# Side-chain replacements in an antibody Fv modelled against an SMI1/KNR4 family protein

Target, an SMI1/KNR4 family protein from Gammaproteobacteria: MSWIDQVTFDNKEEPLTEAELEHAKGFLAKPLTENEIEALEDLCRVTGEIDFRSWELPDYILPNEYIDLLKYSRSGLLRKGEREFGFFGIEEIRDYYLRYMFPEYQPGAIPIGFNGGGVFYAYDLRNIELGAPIIAVSSGALDWEDSIVLGRTLEEVFSKKTNIEDEM

Starting antibody Fv: VH: EVQLQQSGPELVRPGASMKISCKASGYDFTRDEMNWVKQSHGKNLEWIGLINPYSGITSYNQKFKGKATLTVDKSSSTAYMELLSLTSEDSAVYYCARDPFFESFFILFDYWGQGTTLTVSS VL: QAVVTQESALTTSPGETVTLTCRSSTGAIGPIILPNWVQEKPDHLFTGLIGGLDKRVPGVPARFSGSLIGDKAALTITGAQTEDEAIYFCALWFGMLSVFGGGTKLTVL

The predicted pose of the binder on its target:
Amino acid sequence: MSWIDQVTFDNKEEPLTEAELEHAKGFLAKPLTENEIEALEDLCRVTGEIDFRSWELPDYILPNEYIDLLKYSRSGLLRKGEREFGFFGIEEIRDYYLRYMFPEYQPGAIPIGFNGGGVFYAYDLRNIELGAPIIAVSSGALDWEDSIVLGRTLEEVFSKKTNIEDEM
Amino acid sequence: EVQLQQSGPELVRPGASMKISCKASGYDFTRDEMNWVKQSHGKNLEWIGLINPYSGITSYNQKFKGKATLTVDKSSSTAYMELLSLTSEDSAVYYCARDPFFESFFILFDYWGQGTTLTVSS
Amino acid sequence: QAVVTQESALTTSPGETVTLTCRSSTGAIGPIILPNWVQEKPDHLFTGLIGGLDKRVPGVPARFSGSLIGDKAALTITGAQTEDEAIYFCALWFGMLSVFGGGTKLTVL
Repeated sequence: MSWIDQVTFDNKEEPLTEAELEHAKGFLAKPLTENEIEALEDLCRVTGEIDFRSWELPDYILPNEYIDLLKYSRSGLLRKGEREFGFFGIEEIRDYYLRYMFPEYQPGAIPIGFNGGGVFYAYDLRNIELGAPIIAVSSGALDWEDSIVLGRTLEEVFSKKTNIEDEM
Repeated sequence: EVQLQQSGPELVRPGASMKISCKASGYDFTRDEMNWVKQSHGKNLEWIGLINPYSGITSYNQKFKGKATLTVDKSSSTAYMELLSLTSEDSAVYYCARDPFFESFFILFDYWGQGTTLTVSS
Repeated sequence: QAVVTQESALTTSPGETVTLTCRSSTGAIGPIILPNWVQEKPDHLFTGLIGGLDKRVPGVPARFSGSLIGDKAALTITGAQTEDEAIYFCALWFGMLSVFGGGTKLTVL
């Protein structure tokens, strides 16, 4: 990953091991746990009726470039100029995916990090055979129509150094 | 019993930086998120940001990006906020406040520190 | 940019029921807007009261309850007491961002 040498990398952690990656297979498709169900039930009492038990939880496969990033550091903060990306460890992805109700509001988007100001970086996995572009979406307004494409790869995303919020 | 104990009041000169501490006890520090809040004019609250002590992931109010830096020390169960390039407008009372977020998505700010008064004198 | 609006002041009497409200300028836009209520008593004493719809923080008296009334969050004190004289802040969570309202000063006479 030569592009990683072109960015400032903070909070470098131990790499994710091959055993940990193997253990995490299918993590987005796992059935909802009792704790996850309880949290979603409480949320639906506040926000109105959402039938989260009917959600399809597809077995989305993260792009190899992200797996390679996790093998470099299990989490961390990348910066290039004004462009920031605090990327999630693999266990945190499912937590943000469910907590922000991506299966309901933006199916096919998989959150992989934050910009430090309330904007998600996410993979668009709706048409994996055509690629897995990285998008920016506001964490307070998940919507495909208001999302923007940042690039086709992490390398392309970090070919720029502008604040991603200026592009939204 | 959940307790958040903040460092004492500070009097600093303009242009300096300073770090406020918030020591947590009575719960697993890494399971819950920690917020920082500014109270100006004795009334108004402004959310500064939050930090997840487990992952180190932060989220900031845009107004405070570049002004505040949030960190944690897991081994001492202590959260920190560093304020940079202080001016008289930074004079306020600052609080840490817990989200029991890992166990409940929905409860924020359940327990608060006692506050740290910062005075920036010219 | 969200603005959270609360009544600036309300007056009630011991034994009365009073309702405080909290509203976002952005309404229901976004996946989650979670109302939380915080009490400030004199000498900067802050405590959480209610999170989510109606979840009381442990130790909060049962006279405090939370609800939604249309697009507004509401805090109801049923049988107000003199010690309830305080400033009540609403905080709304907008996906890893939180915004406080201006606070409601409750006077109990």

The site under study includes a helical stretch of the target from Ala39 to Arg45 and a second helical region from Glu91 to Tyr100. Nearby lie strand residues such as Phe114 and Phe120, a glycine-rich loop ending at Gly118, and a loop from Ser139 to Leu142. All structures here are computer models, and every effect on binding is a prediction from those models, not a measurement.

Antibody residues are marked HC (heavy chain) or LC (light chain), and unmarked residues belong to the target. Numbering runs sequentially along each chain and follows no antibody convention. Each variant is built on and compared with the parent, meaning the best design up to that point.

## HC CDR3 with the CDR2 loops

The first variant combines HC Phe105Glu in CDR3 with LC Leu53Asp in CDR2. The starting Fv has no reliably modelled position on the target, so neither original residue can be assigned a contact. The calculation disfavors the pair. This variant cannot be placed reliably either, which leaves no contacts to explain the result. Both replacements trade a hydrophobic side chain for an acid, which is generally costly to bury, but their effects cannot be separated.

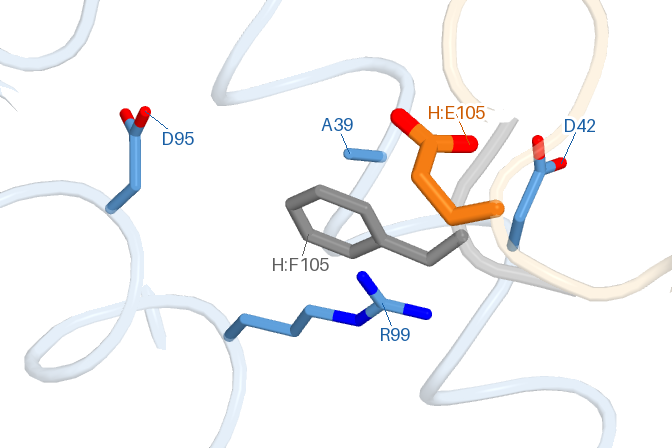
HC Phe105Glu is shown near target Ala39, Asp42, Asp95 and Arg99, with the old side chain in gray, the new one in orange and target residues in blue. The close-ups each come from a single predicted structure, whose polar contacts are dashed; only those that persist from model to model count as bonds in the text.

Returning to the starting Fv, where contacts are still undefined, another variant pairs HC Phe106Pro with LC Leu53Val. It is favored by the calculation and becomes the parent. The Fv now adopts a defined pose, with HC Pro106 resting against Asp42 and LC Val53 against Val46. Proline may restrict the long CDR3 loop, and valine offers a compact nonpolar partner for Val46, although either replacement could account for the gain.

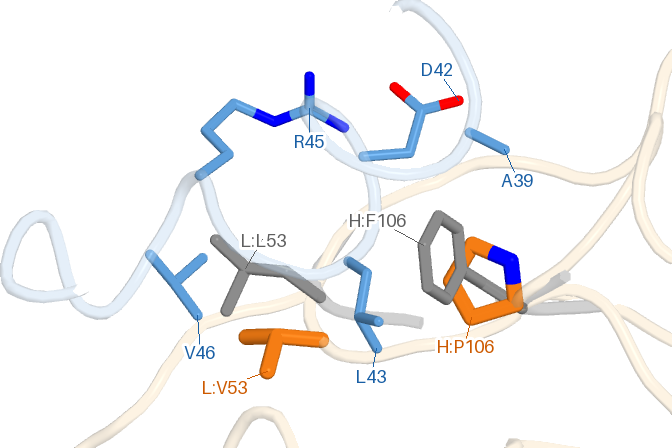
HC Phe106Pro and LC Leu53Val are drawn with target Ala39, Asp42, Leu43, Arg45 and Val46.

HC Tyr54Val and HC Phe105Pro are introduced together. In the parent, HC Tyr54 in CDR2 only grazes Glu13, Arg74, Ser75 and Glu92, while HC Phe105 lies against Leu43 and Arg99. The calculation disfavors this variant, and the parent is kept. The model no longer settles on a dependable pose. Loss of the phenyl ring between the two helical regions is a plausible cause, but the simultaneous loss of the tyrosine may contribute.

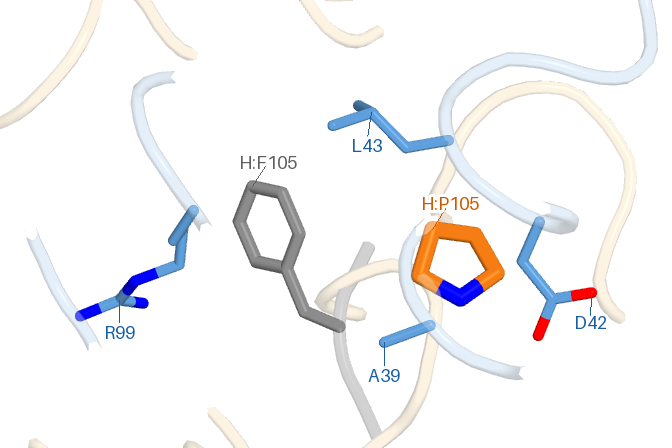
HC Phe105Pro is shown with target Ala39, Asp42, Leu43 and Arg99, with the variant superposed on the earlier design's pose.

## LC CDR3 and CDR1 beside the Ser139–Leu142 loop

LC Phe94Leu alters a CDR3 residue that makes only glancing contact with Ser139 and Gly140. The calculation is essentially indifferent, and the replacement is not retained. LC Leu94 still brushes Gly140, and nearby LC Met96 gains contact with Tyr100. A side chain this peripheral probably contributes little, whether aromatic or aliphatic.

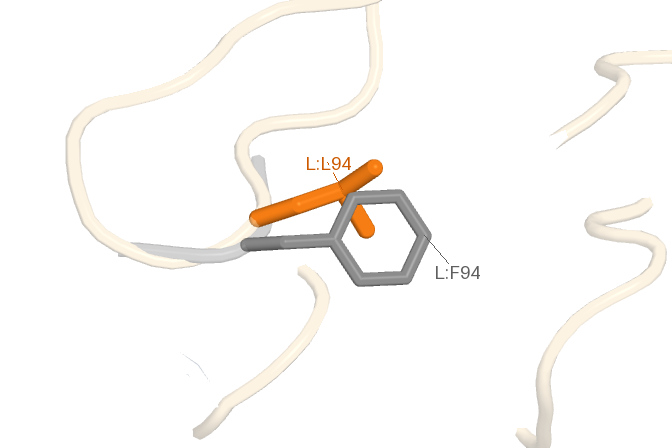
LC Phe94Leu is shown alone, as no target residue is close enough to be drawn.

In CDR1, LC Ile32Arg replaces a side chain that sits against Tyr105 and Gly140. This variant is strongly favored by the calculation and becomes the parent. LC Arg32 keeps the Tyr105 contact and adds a hydrogen bond to the backbone of Leu142, although LC Pro31 loses its contact with Leu43. Arginine likely suits this spot because its long side chain can lie along an aromatic ring and still deliver a hydrogen-bond donor to the target's main chain, which isoleucine cannot do.

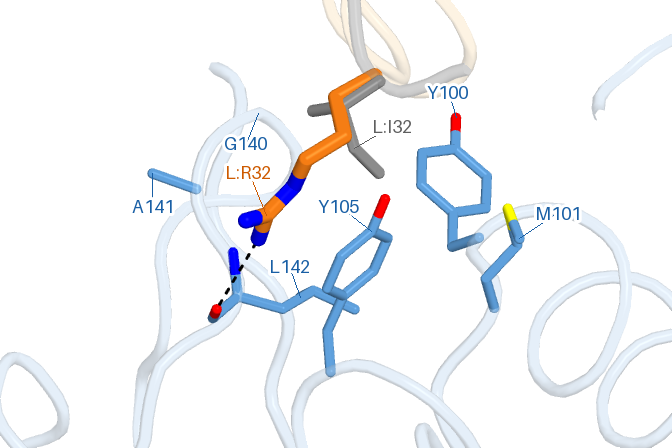
LC Ile32Arg is drawn with target Tyr100, Met101, Tyr105, Gly140, Ala141 and Leu142.

LC Arg32Ala then shortens the same side chain, which in the parent engages Tyr105 and the Leu142 backbone. The calculation strongly disfavors the change, so arginine stays. LC Ala32 makes neither interaction and only just reaches Gly140. Together, the isoleucine and alanine comparisons suggest that this position benefits from both length and a polar tip.

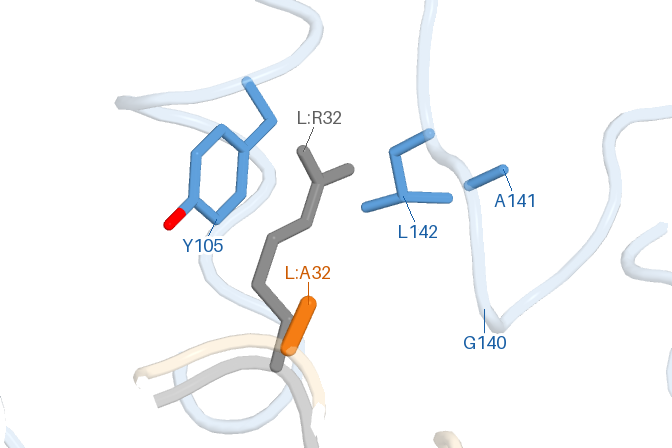
LC Arg32Ala is drawn with target Tyr105, Gly140, Ala141 and Leu142.

## The CDR3 loops and their surroundings

One variant carries a replacement in each CDR3, HC Ile107Pro and LC Met96Leu. HC Ile107 has no consistent contact with the target, whereas LC Met96 lies against Tyr96, Tyr100 and Phe114 and hydrogen-bonds to Tyr100 through its own backbone. The combination is favored by a wide margin in the calculation, and both replacements are carried forward.

LC Leu96 now contacts Tyr100, Phe114, Gly118, Phe120 and Ser139, and its backbone hydrogen bond shifts to Ser139. HC Pro107 merely skims Arg99. Elsewhere, HC Asn52 gains a hydrogen bond to Tyr96, HC Asp99 forms a salt bridge with Arg99 and HC Phe105 reaches Ala39, while LC Trp93 leaves Tyr100. Branched leucine may fit the aromatic pocket better than flexible methionine, and a second proline may help shape HC CDR3. Neither replacement is tested alone, so the credit belongs to the pair.

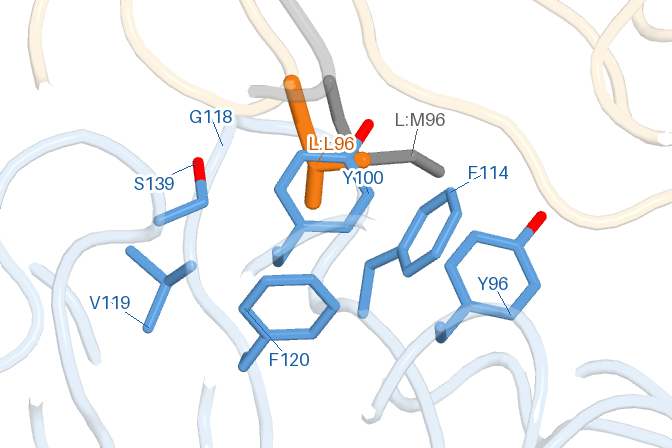
LC Met96Leu is drawn with target Tyr96, Tyr100, Phe114, Gly118, Val119, Phe120 and Ser139.

HC Phe101Trp and HC Phe105Gln change two aromatic residues of CDR3. In the parent, HC Phe101 covers Asp95, Tyr96 and Arg99. HC Phe105 nestles among Ala39, Leu40, Leu43, Leu98 and Arg99, with a hydrogen bond from its backbone to Arg99. This variant is disfavored by the calculation and set aside. HC Trp101 retains only Arg99, and HC Gln105 does little more than brush Asp42. Polar glutamine is probably a poor match for the leucine-rich patch, though the larger ring at HC 101 may also fit badly.

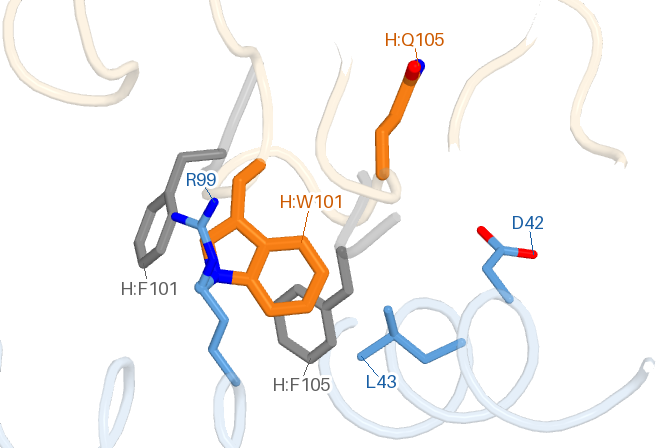
HC Phe105Gln and HC Phe101Trp are shown with target Asp42, Leu43 and Arg99, with the old binder superposed on the new pose.

Tryptophan enters at two positions with LC Asp54Trp and LC Leu96Trp. LC Asp54 in CDR2 contacts Arg45 and Val46 and forms a salt bridge with Arg45, and LC Leu96 occupies the pocket lined by Tyr100, Phe114 and Phe120. The calculation weighs heavily against this variant, leaving the parent in place.

LC Trp54 contacts Asp42, Arg45 and Val46 but cannot form the salt bridge. LC Trp96 touches only Gly117 and Gly118, and the backbone bond from this position to Ser139 is gone, although LC Gly95 gains one to Tyr100. HC Asn52 loses Tyr96, HC Ser59 loses Phe114, and HC Tyr54 moves from Glu92 to Arg74. The indole may be too large for the pocket and so displace the Fv, but the lost charge pair could matter as well.

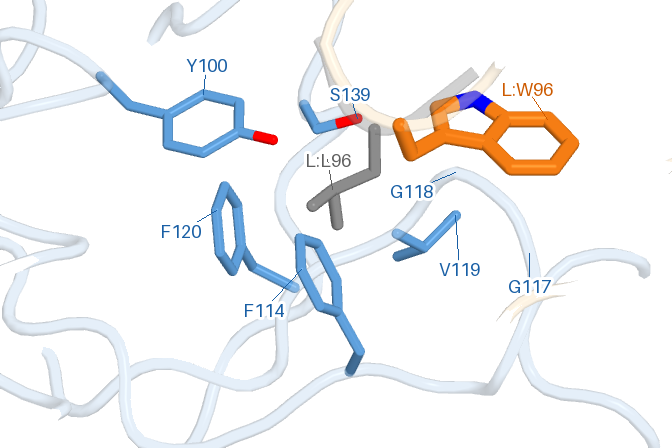
LC Leu96Trp is drawn with target Tyr100, Phe114, Gly117, Gly118, Val119, Phe120 and Ser139.

HC Pro107Lys replaces the proline that lightly touches Arg99. The calculation neither favors nor disfavors it, and proline is kept. HC Lys107 lies against Arg99 and hydrogen-bonds to Tyr100, while the backbone of HC Ser104 gains a bond to Arg99. These additions may be offset by repulsion between the lysine and Arg99, both positively charged. Proline itself appears not to be essential here.

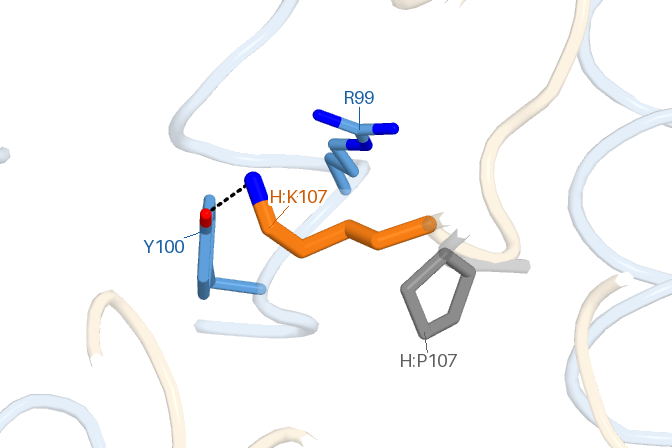
HC Pro107Lys is drawn with target Arg99 and Tyr100.

## Loops facing Glu92–Tyr100 and the adjoining strands

HC Asn52Ser shortens a CDR2 residue that hydrogen-bonds to Glu92 and Tyr96. The calculated result is about the same, so the parent stands. HC Ser52 keeps the bond to Glu92 but not the one to Tyr96, and HC Ser55 gains a bond to Glu92. The neighbouring serine may compensate, suggesting that small polar residues can serve this acidic spot in more than one arrangement.

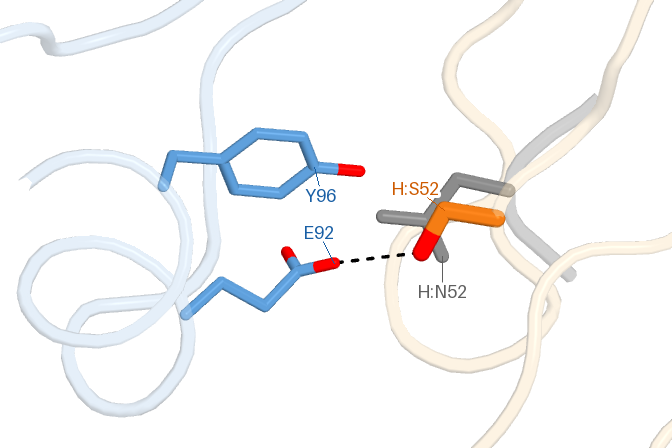
HC Asn52Ser is drawn with target Glu92 and Tyr96.

LC Phe94Tyr is combined with LC Leu96Ile. The original phenylalanine grazes Ser139 and Gly140, and the leucine sits in the aromatic pocket with its backbone bonded to Ser139. The calculation shows no clear preference, and neither replacement is adopted. LC Tyr94 remains peripheral. LC Ile96 preserves Phe114, Gly118 and the Ser139 bond but gives up Tyr100 and Phe120, and HC Ser59 loses Phe114. A branched hydrophobic residue of leucine's size thus seems adequate, even without every contact that leucine makes.

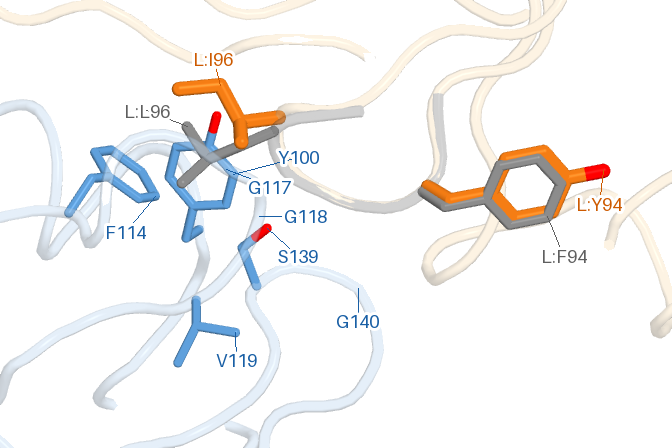
LC Leu96Ile and LC Phe94Tyr are drawn with target Tyr100, Phe114, Gly117, Gly118, Val119, Ser139 and Gly140.

LC Leu96Asn and LC Leu97Ile alter the pocket leucine and its neighbour, which rests on Gly118. The pair is strongly disfavored by the calculation and is dropped. LC Asn96 contacts only Gly118, and LC Ile97 has no persistent partner. The backbone of LC Gly95 gains bonds to Tyr100 and Ser139, but HC Asn52 loses Tyr96, HC Ser59 loses Phe114 and LC Asp54 loses Val46. Asparagine is close to leucine in size, so its polarity is a likely problem among the aromatic rings, though the change at LC 97 may share responsibility.

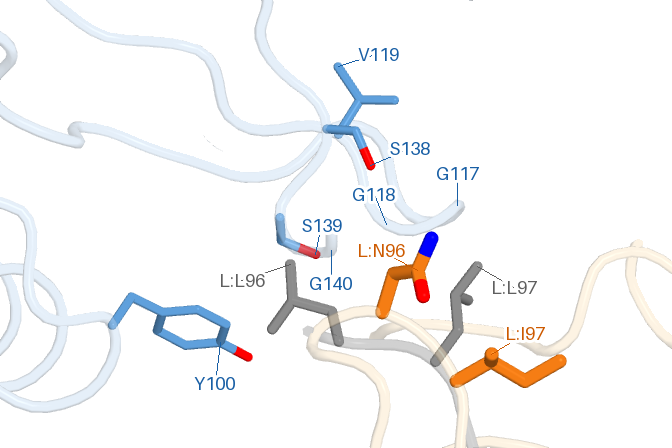
LC Leu96Asn and LC Leu97Ile are drawn with target Tyr100, Gly117, Gly118, Val119, Ser138, Ser139 and Gly140.

HC Asp99Glu and HC Phe101Tyr affect the salt bridge to Arg99 and the ring that covers Asp95, Tyr96 and Arg99. This variant comes out level with the parent in the calculation and is not taken forward. HC Glu99 makes no stable contact, while HC Tyr101 lies against Asp95 and hydrogen-bonds to it. HC Phe105 withdraws from Ala39, Leu40 and Leu43, but HC Phe102 takes over Ala39 and Leu40, and the HC Gly56 backbone bonds to Asn11. Gains and losses appear to balance, with one phenylalanine partly standing in for another.

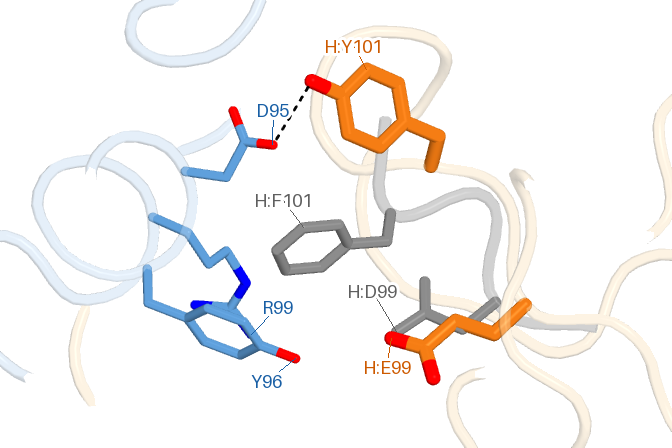
HC Phe101Tyr and HC Asp99Glu are drawn with target Asp95, Tyr96 and Arg99.

LC Arg32Thr and LC Leu96His together replace the arginine that engages Tyr105 and Leu142 and the leucine in the aromatic pocket. The calculation disfavors the variant by a large margin, and the parent is retained. No trustworthy pose emerges, so new contacts cannot be assigned. Threonine is probably too short to do the work of arginine, and histidine may be too polar for the pocket, but their separate effects are unknown.

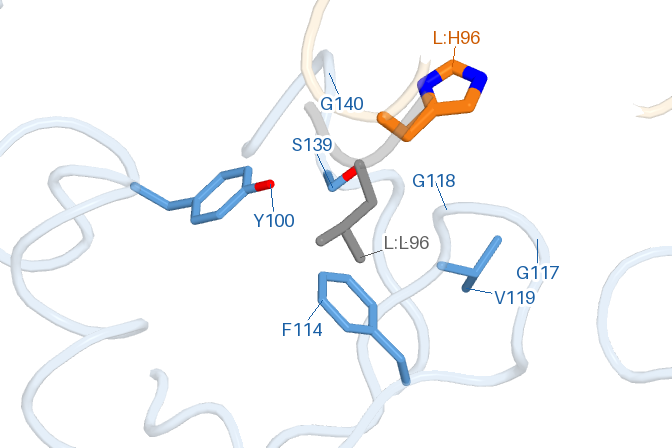
LC Leu96His is drawn with target Tyr100, Phe114, Gly117, Gly118, Val119, Ser139 and Gly140.

## The assembled interface

The best design carries HC Phe106Pro, HC Ile107Pro, LC Ile32Arg, LC Leu53Val and LC Met96Leu. The calculation strongly favors it over the starting Fv and models its interface with confidence.

Best design: VH: EVQLQQSGPELVRPGASMKISCKASGYDFTRDEMNWVKQSHGKNLEWIGLINPYSGITSYNQKFKGKATLTVDKSSSTAYMELLSLTSEDSAVYYCARDPFFESFPPLFDYWGQGTTLTVSS VL: QAVVTQESALTTSPGETVTLTCRSSTGAIGPRILPNWVQEKPDHLFTGLIGGVDKRVPGVPARFSGSLIGDKAALTITGAQTEDEAIYFCALWFGLLSVFGGGTKLTVL

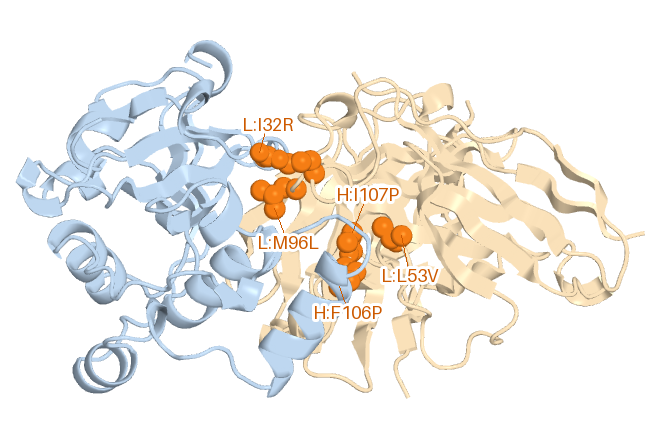
The whole final complex is shown with the target in pale blue, the binder in pale orange and the side chains that differ from the start as orange spheres.

The predictions favor a binder that holds three parts of this target. At LC 32 they favor arginine, which lies on Tyr105 and reaches the Leu142 backbone, and this is the position best supported by single replacements. At LC 96 they favor a medium-sized, branched hydrophobic residue, leucine or isoleucine, against Phe114 and Gly118, with a backbone bond to Ser139. From HC CDR3 they favor phenylalanine on the patch around Ala39, Leu40 and Leu43, supplied by HC Phe105 in the best design. HC Pro106 and LC Val53, favored as a pair, add compact contacts along Asp42 to Val46.

Polar contacts surround these regions, including modelled salt bridges from LC Asp54 to Arg45, LC Lys55 to Asp42 and HC Asp99 to Arg99, though none is tested in isolation. HC 52, HC 107 and LC 94 tolerate the alternatives tried on the later parents, as does the pairing of HC Glu99 with HC Tyr101. The predictions argue against short side chains at LC 32. They also caution against bulky or polar residues at LC 96 and against giving up the ring at HC 105, although both warnings rest on variants that contain a second replacement.